# Mutating a minibinder against an archaeal plant-type L-asparaginase

The binder covers the last strands of an archaeal plant-type L-asparaginase, together with nearby loops and charged helix faces. A strand of the 65-residue minibinder pairs with the target's final strand, and a binder helix lies alongside. All structures and binding outcomes here are computed from modeled complexes, not measured.

Target sequence: MKIICHGGAGHTPEVQDGVDKAAEKGWSVLKETDNALEAAISAVIIMEDDFRFNAGTGSCLREDGSVQNDSSVATSDGRMGAIANLRNFKNPVLIAKELLDEFPVMLAGKGAIEFALKRGYKQTKVKGSEKGWTGDTVGAVVQSSKGDIVVASSTGGVRGRPVGRVGDTPLWGSGFYCDEKIGIVATGVGEAITEQLLCYRVAQHSENLEEAMEWGVRLLPKDTGVGVIGINNNGQICGSSNTSMPFSIIER

Starting binder: MKIVIKRDDDGNINIDARRDGDTEDDEPLAKAIINTEGDIIVSRMMHVDQSRIVRLLLALARELR

The predicted pose of the binder on its target:
Amino acid sequence: MKIICHGGAGHTPEVQDGVDKAAEKGWSVLKETDNALEAAISAVIIMEDDFRFNAGTGSCLREDGSVQNDSSVATSDGRMGAIANLRNFKNPVLIAKELLDEFPVMLAGKGAIEFALKRGYKQTKVKGSEKGWTGDTVGAVVQSSKGDIVVASSTGGVRGRPVGRVGDTPLWGSGFYCDEKIGIVATGVGEAITEQLLCYRVAQHSENLEEAMEWGVRLLPKDTGVGVIGINNNGQICGSSNTSMPFSIIER
Amino acid sequence: MKIVIKRDDDGNINIDARRDGDTEDDEPLAKAIINTEGDIIVSRMMHVDQSRIVRLLLALARELR
Repeated sequence: MKIICHGGAGHTPEVQDGVDKAAEKGWSVLKETDNALEAAISAVIIMEDDFRFNAGTGSCLREDGSVQNDSSVATSDGRMGAIANLRNFKNPVLIAKELLDEFPVMLAGKGAIEFALKRGYKQTKVKGSEKGWTGDTVGAVVQSSKGDIVVASSTGGVRGRPVGRVGDTPLWGSGFYCDEKIGIVATGVGEAITEQLLCYRVAQHSENLEEAMEWGVRLLPKDTGVGVIGINNNGQICGSSNTSMPFSIIER
Repeated sequence: MKIVIKRDDDGNINIDARRDGDTEDDEPLAKAIINTEGDIIVSRMMHVDQSRIVRLLLALARELR
């Protein structure tokens, strides 16, 4: 059993306690249920509910002052669900989870809202953070005792971006990737991550996850903030970044 | 840099990565804990190039578990 959580590329060490709490919550769920999906979702929810992180209640604001959330979930058994430009749901990662057993792999905007309402989720005002903490995206990667891997990510995007802007987070192979061998999520400058197809390329680069992540981070210029976390099926769990990225690991 | 390994009163093993001039009252660069259940918990505490320090602490904790 393994869990790794991150609190976002460019965030400060002062929020490490929040990332540790997310990892502890996911670890508790994993120990009780051996359910990697429930553990990953529970960990991301802790950070979505903490206003210091750029996800859920603490999301940064778009250029018009609105909050628009992107989220993704994927499993090693080949399921995925992604949400883009979601408005006024407390926990966007729960909506992404609802798509895991649905025909569409991604829903966006009004369609994502209608889907969430149909599934019984209720809208609530999400104020976000006008002052804004630094940091980008939150994420978790979890491995069960059986070797099942789940990835989950959630974000408010980048401060001041246009309405309708979608970064890497809900984009398969860009901001998240999961197969039978590896689970990986990214954080940072979403356009640069997408241009590099970062998570998929790291997943394919090497069986040595540490080497693959260091290689992947170096694909981006030093001035372009990026980080990755992951777990593979060879017993490796690690994070790598070219900027400050608080993360926490628990394993047995 | 120095690595400090201590067993606490609760039976947990604490592995701290510290600056050479740091005392026990200073916050470590990174920390690993092996609890009495055998769980390894690793936290990154600082801005410096810490992926290598975290990997070192995790590898050491796995050997001591």

Each variant is made from the running best and compared with it.

## L58R/R62V

Introducing L58R/R62V lowers predicted affinity. In the binder helix, Arg58 takes over the links Arg62 had to target Glu251 and the Gly235 backbone, and inherits its closeness to the like-charged Lys2. Val62 only grazes Glu251, and binder Arg65 loses its salt bridge there, so the relocated charge seems an incomplete substitute.

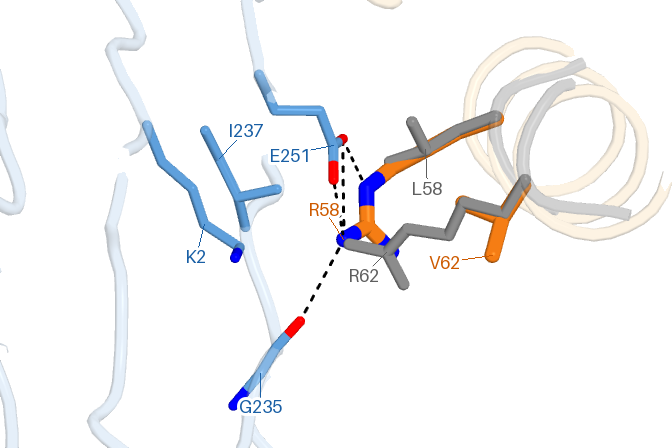
L58R/R62V near target Lys2, Gly235, Ile237 and Glu251, with old side chains gray, new ones orange and target residues blue. Throughout, dashed lines are the polar contacts of just the one model drawn; the text follows the consensus of the predictions, so the two can differ.

## R44T/S51D

With R44T/S51D in place, predicted binding rises. On the binder strand, Thr44 trades arginine's hydrogen bond to the target Met245 backbone for backbone pairing with Phe247. In the helix, Asp51 hydrogen-bonds to target Ser240, whereas serine only brushed Gly239. Either mutation could be responsible, and both carry forward.

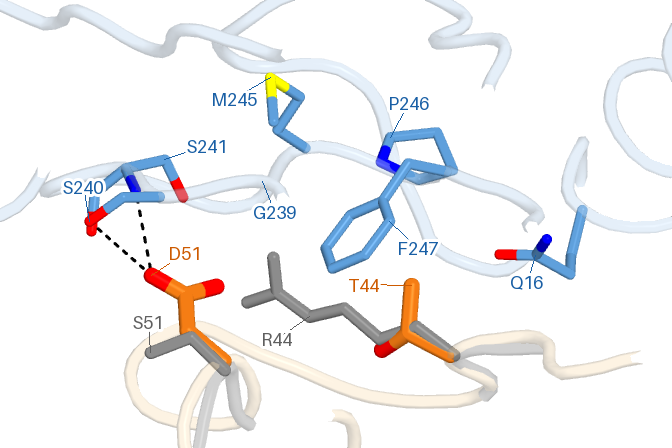
R44T/S51D near target Gly239, Ser240, Met245 and Phe247.

## E37I/R65Q

If the binder undergoes E37I/R65Q, its complex is expected to form far less readily. No reliable pose emerges, so new contacts cannot be read. The mutations remove charges from two binder loops: Glu37 bridged target Lys31 and Arg252, and Arg65 bridged Glu251.

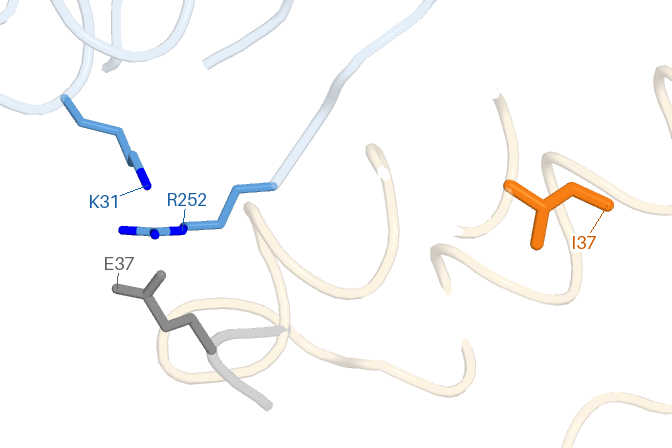
E37I laid onto the earlier design's pose, beside target Lys31 and Arg252.

## I41V/R65Y

For I41V/R65Y, the predicted binding outlook is negative. Binder Val41 still rests on target Ile250, but Tyr65 finds no lasting partner, and binder Ile40 stops packing on Glu251. The missing Arg65 salt bridge is a plausible cause.

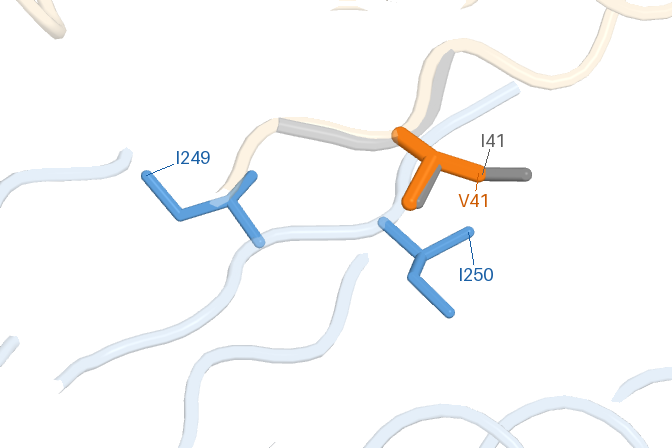
I41V beside target Ile249 and Ile250.

## D39E/D51S

If D39E/D51S were made, modeled binding would probably be compromised. Binder Glu39 keeps aspartate's links to target Trp27, Lys31 and Arg252, but neighboring Glu37 loses its bridge to Arg252. Binder Ser51 touches target Ser240 without the hydrogen bond. Either disturbance may matter.

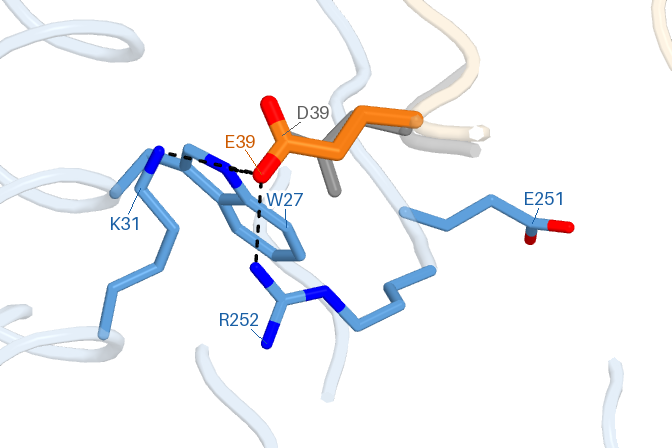
D39E among target Trp27, Lys31, Glu251 and Arg252.

## H47I/R62H

Introducing H47I/R62H decreases computed affinity. In a binder loop, Ile47 packs on target Pro13 and Ser244, where histidine hardly reached Pro13. Binder His62 hydrogen-bonds to target Glu251, but the salt bridges from positions 62 and 65 disappear, as does the bond to Gly235. The added packing apparently cannot compensate.

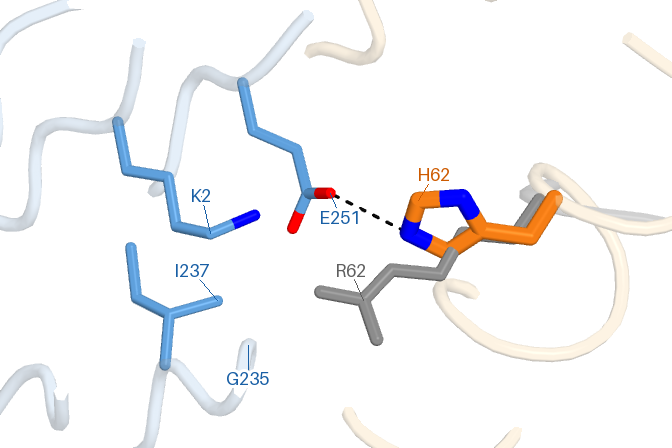
R62H near target Lys2, Gly235, Ile237 and Glu251.

## V42H/D51T

With V42H/D51T in place, predicted binding falls sharply. Binder His42 keeps its backbone pairing with target Ile249 and adds contacts to Phe247 and Ser248. Thr51 loses hold of target Ser240, and the binder helix also gives up the Arg52 bridge to Glu214 and Leu58 packing on Glu251. The bulkier strand residue may be displacing the helix.

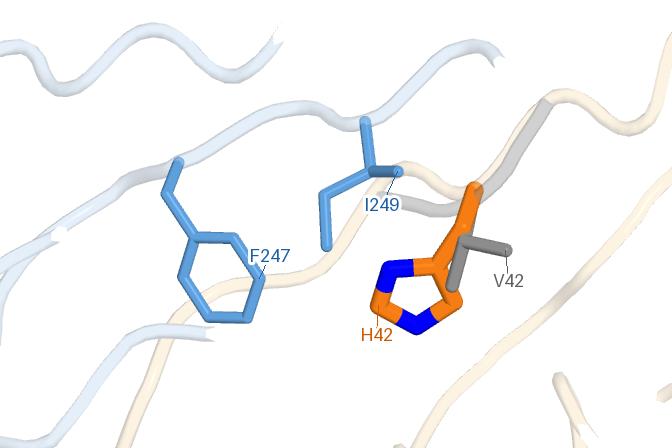
V42H beside target Phe247 and Ile249.

## E37M/I41E

If the binder undergoes E37M/I41E, the modeled complex forms less readily. Binder Met37 cannot make glutamate's salt bridges and only skims target Arg252. Glu41 still packs on target Ile250 but brings negative charge close to Asp20 and Glu24. Lost attraction and new repulsion probably both contribute.

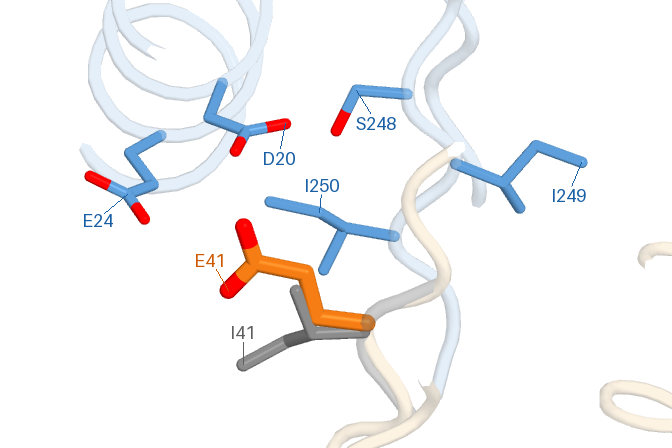
I41E near target Asp20, Glu24 and Ile250.

## E37W/I40M

The computed outlook for E37W/I40M is strongly negative. Binder Trp37 makes only glancing contact with target Lys31 and Arg252, in place of salt bridges. Met40 preserves isoleucine's pairing and packing with target Glu251, though binder Arg65 loses its bridge there. Bulk looks like a poor replacement for charge at position 37.

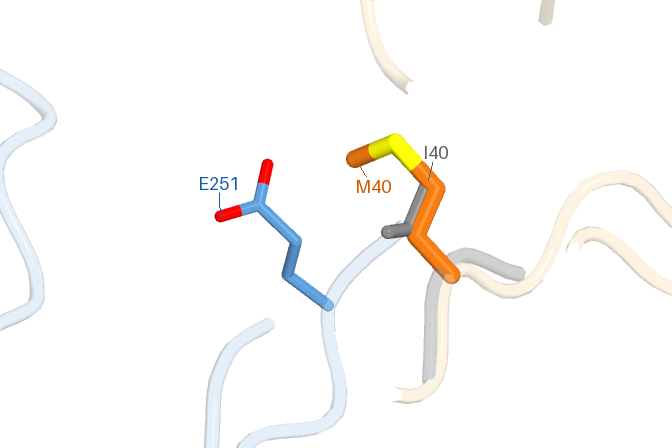
I40M beside target Glu251.

## S43F/R55S/R65V

If S43F/R55S/R65V were made, binding would be predicted to suffer. Binder Phe43 packs on target Asp20, whereas serine lay against Gln16. Ser55 hydrogen-bonds to target Glu210 but lacks arginine's bridge to Glu214, and Val65 lets go of Glu251. Removing positive charges from this acidic surface is the likely cost.

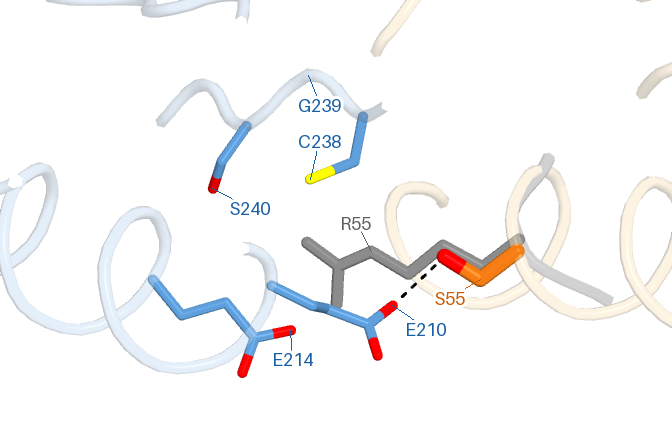
R55S near target Glu210, Glu214 and Gly239.

## I40V/L58H

Introducing I40V/L58H reduces expected affinity. The shorter binder Val40 keeps backbone pairing with target Glu251 but no longer packs on it. His58 retains leucine's contact with Glu251, adds a hydrogen bond to it and reaches Ile249. The contacts do not clearly explain the decline.

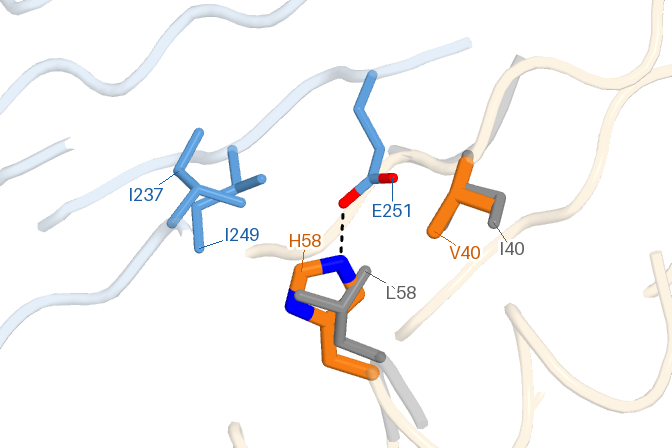
I40V/L58H near target Ile237, Ile249 and Glu251.

## E37Q/T44I

With E37Q/T44I in place, predicted binding stays about level. Binder Gln37 replaces the salt bridges with a hydrogen bond to target Arg252, suggesting that a polar side chain can suffice here. Ile44 packs on target Phe247 without threonine's backbone pairing. The running best is unchanged.

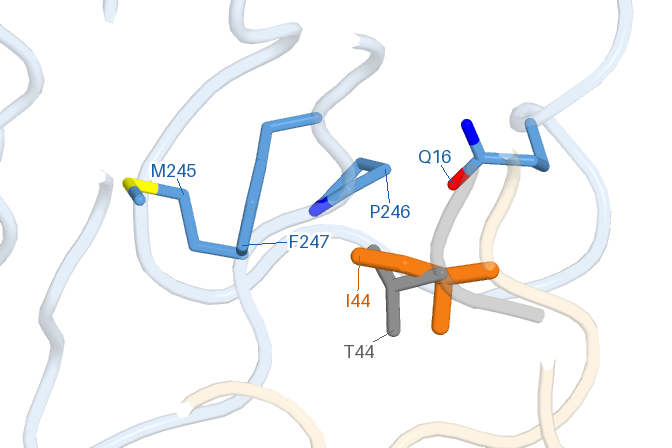
T44I near target Gln16, Met245 and Phe247.

## R18Y/V54A

If the binder undergoes R18Y/V54A, its complex is predicted to form more readily. Binder position 18, on another strand, has no lasting target contact before or after. Ala54 still packs on target Phe247, while binder Gln50 gains hydrogen bonds to Ser241 and the Met245 backbone. Binder Asp51 loses its bond to Ser240, and Arg52 its bridge to Glu214. The smaller alanine may let the helix settle differently, though its effect is not isolated. Both mutations carry forward.

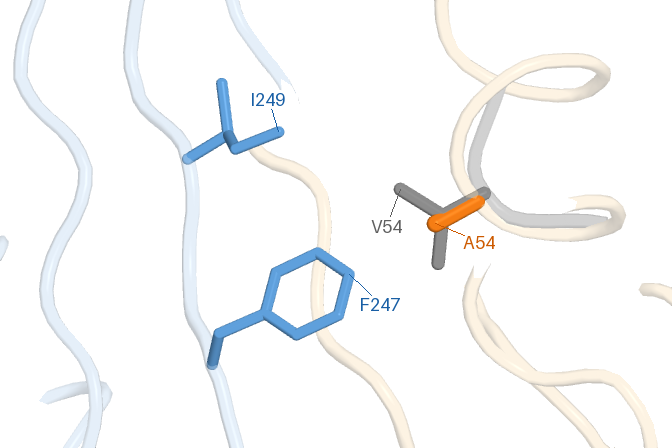
V54A beside target Phe247 and Ile249.

## I33T/T44G

For I33T/T44G, the predicted outlook is roughly neutral. Binder position 33 stays clear of the target. Gly44 keeps backbone pairing with target Phe247 but loses threonine's packing there and its bond to Gln16. New packing by binder Val42, Ser43 and Met45 may compensate. Neither mutation is kept.

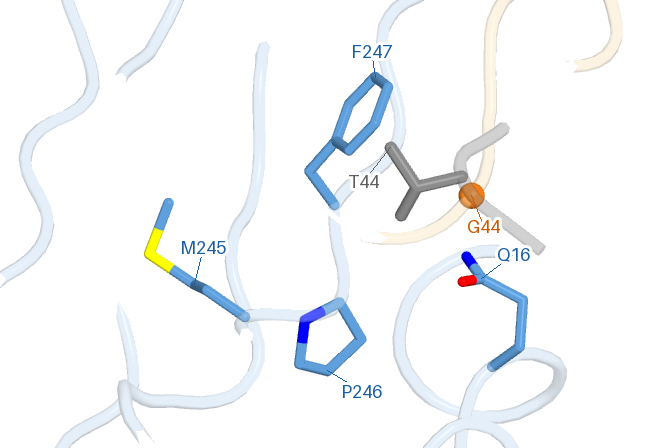
T44G near target Gln16, Met245 and Phe247.

## S43T/L56E

If S43T/L56E were made, computed binding would be largely untouched. Binder Thr43 keeps serine's hydrogen bond to target Asp20 and adds one to Gln16, but Thr44 loses backbone pairing with Phe247, perhaps an even trade. Binder position 56 makes no stable contact either way. The running best stands.

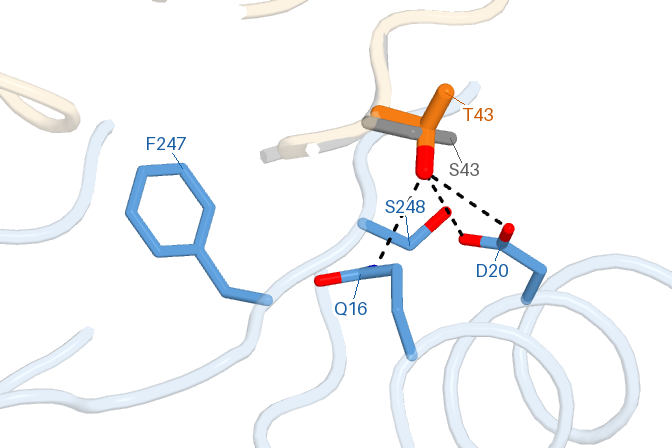
S43T near target Gln16, Asp20 and Ser248.

## H47Y/D51Y

Introducing H47Y/D51Y weakens predicted affinity. Binder Tyr47 lies against target Ser244, as histidine did. Tyr51 packs on target Glu214 and Ser240 but lacks aspartate's hydrogen bond to the Ser241 backbone, and binder Gln50 loses its bonds to Ser241 and Met245. A large ring may disrupt this polar patch.

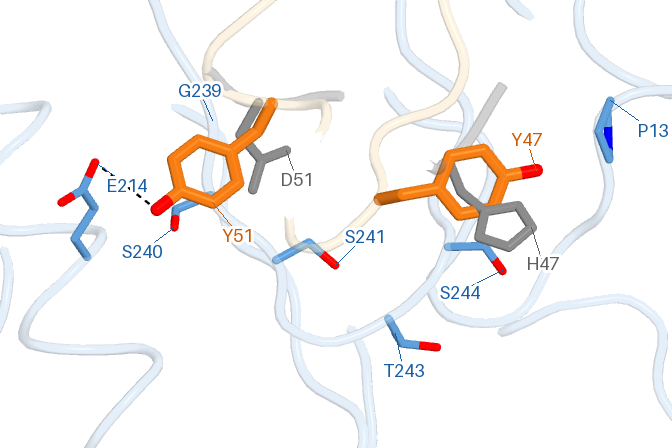
H47Y/D51Y near target Glu214, Ser240, Ser241 and Ser244.

## S43T/M45F/M46S

With S43T/M45F/M46S in place, modeled binding rises. Binder Thr43 again bonds to target Gln16 and Asp20, while Thr44 loses its contacts with Phe247. In the binder loop, Phe45 and Ser46 only graze target Pro13, much as the methionines did. S43T brought no gain alongside L56E, so the loop mutations may matter, but the contacts do not show how. All three carry forward.

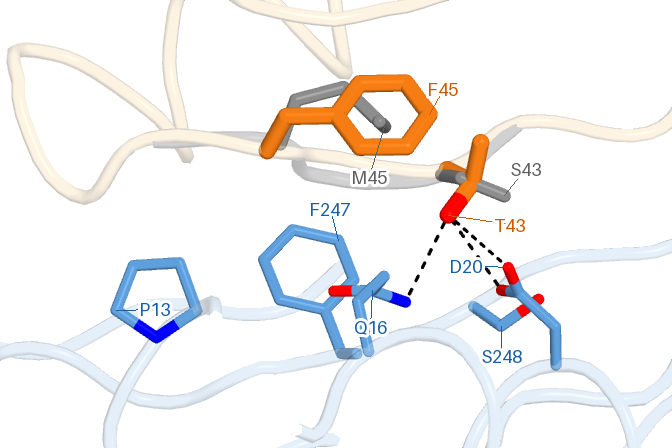
S43T/M45F near target Pro13, Gln16 and Asp20.

## T44V/R55S

If the binder undergoes T44V/R55S, its complex is expected to form much less readily. Binder Val44 cannot make threonine's hydrogen bond to target Gln16, and Thr43 loses its bonds to Gln16 and Asp20. Ser55 bonds to target Glu210 but gives up arginine's links to Glu214 and the Gly239 backbone, although binder Arg52 regains a bridge to Glu214. Earlier variants tolerate isoleucine and glycine at 44, making R55S the stronger suspect.

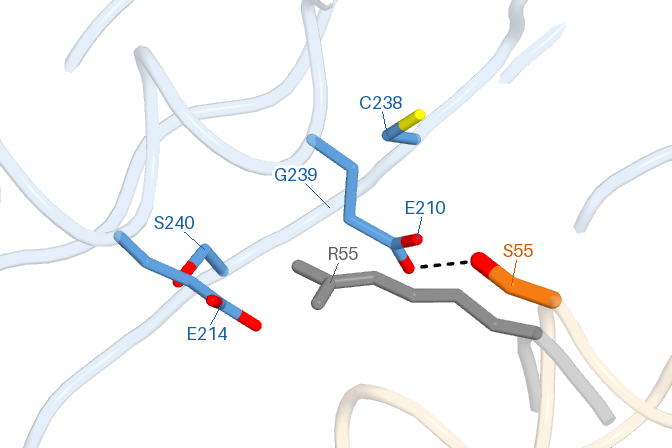
R55S near target Glu210, Glu214 and Gly239.

## The resulting design

The overall best carries R18Y/S43T/R44T/M45F/M46S/S51D/V54A. It is predicted to bind far better than the starting binder, with a confidently modeled interface.

Final binder: MKIVIKRDDDGNINIDAYRDGDTEDDEPLAKAIINTEGDIIVTTFSHVDQDRIARLLLALARELR

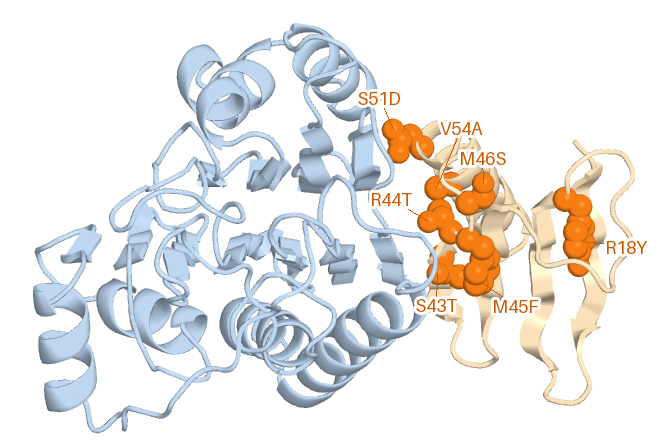
The whole final complex, with the target pale blue, the binder pale orange and side chains that differ from the start as orange spheres.

## What this target wants

The predictions favor a binder strand whose positions 40 and 42 pair with the backbone of target Glu251 and Ile249, with isoleucine at 41 against Ile250. Acidic binder residues at 37 and 39 suit target Lys31 and Arg252, with Asp39 also meeting Trp27. Glutamine appears tolerable at 37. A small hydroxyl side chain at 43 suits target Gln16 and Asp20, while position 44 seems more permissive.

Along the binder helix, the models favor Gln50 and Asp51 against the target's 240–245 stretch, and a small nonpolar residue at 54 on Phe247. They also favor Arg55 facing target Glu210 and Glu214, and Leu58, Arg62 and the terminal Arg65 around Glu251.

Because mutations came in groups, individual effects remain inferences. The predictions argue against removing those arginines, placing hydrophobic residues at 37, putting an acid at 41 near target Asp20 and Glu24, or adding bulky rings at 42 or 51.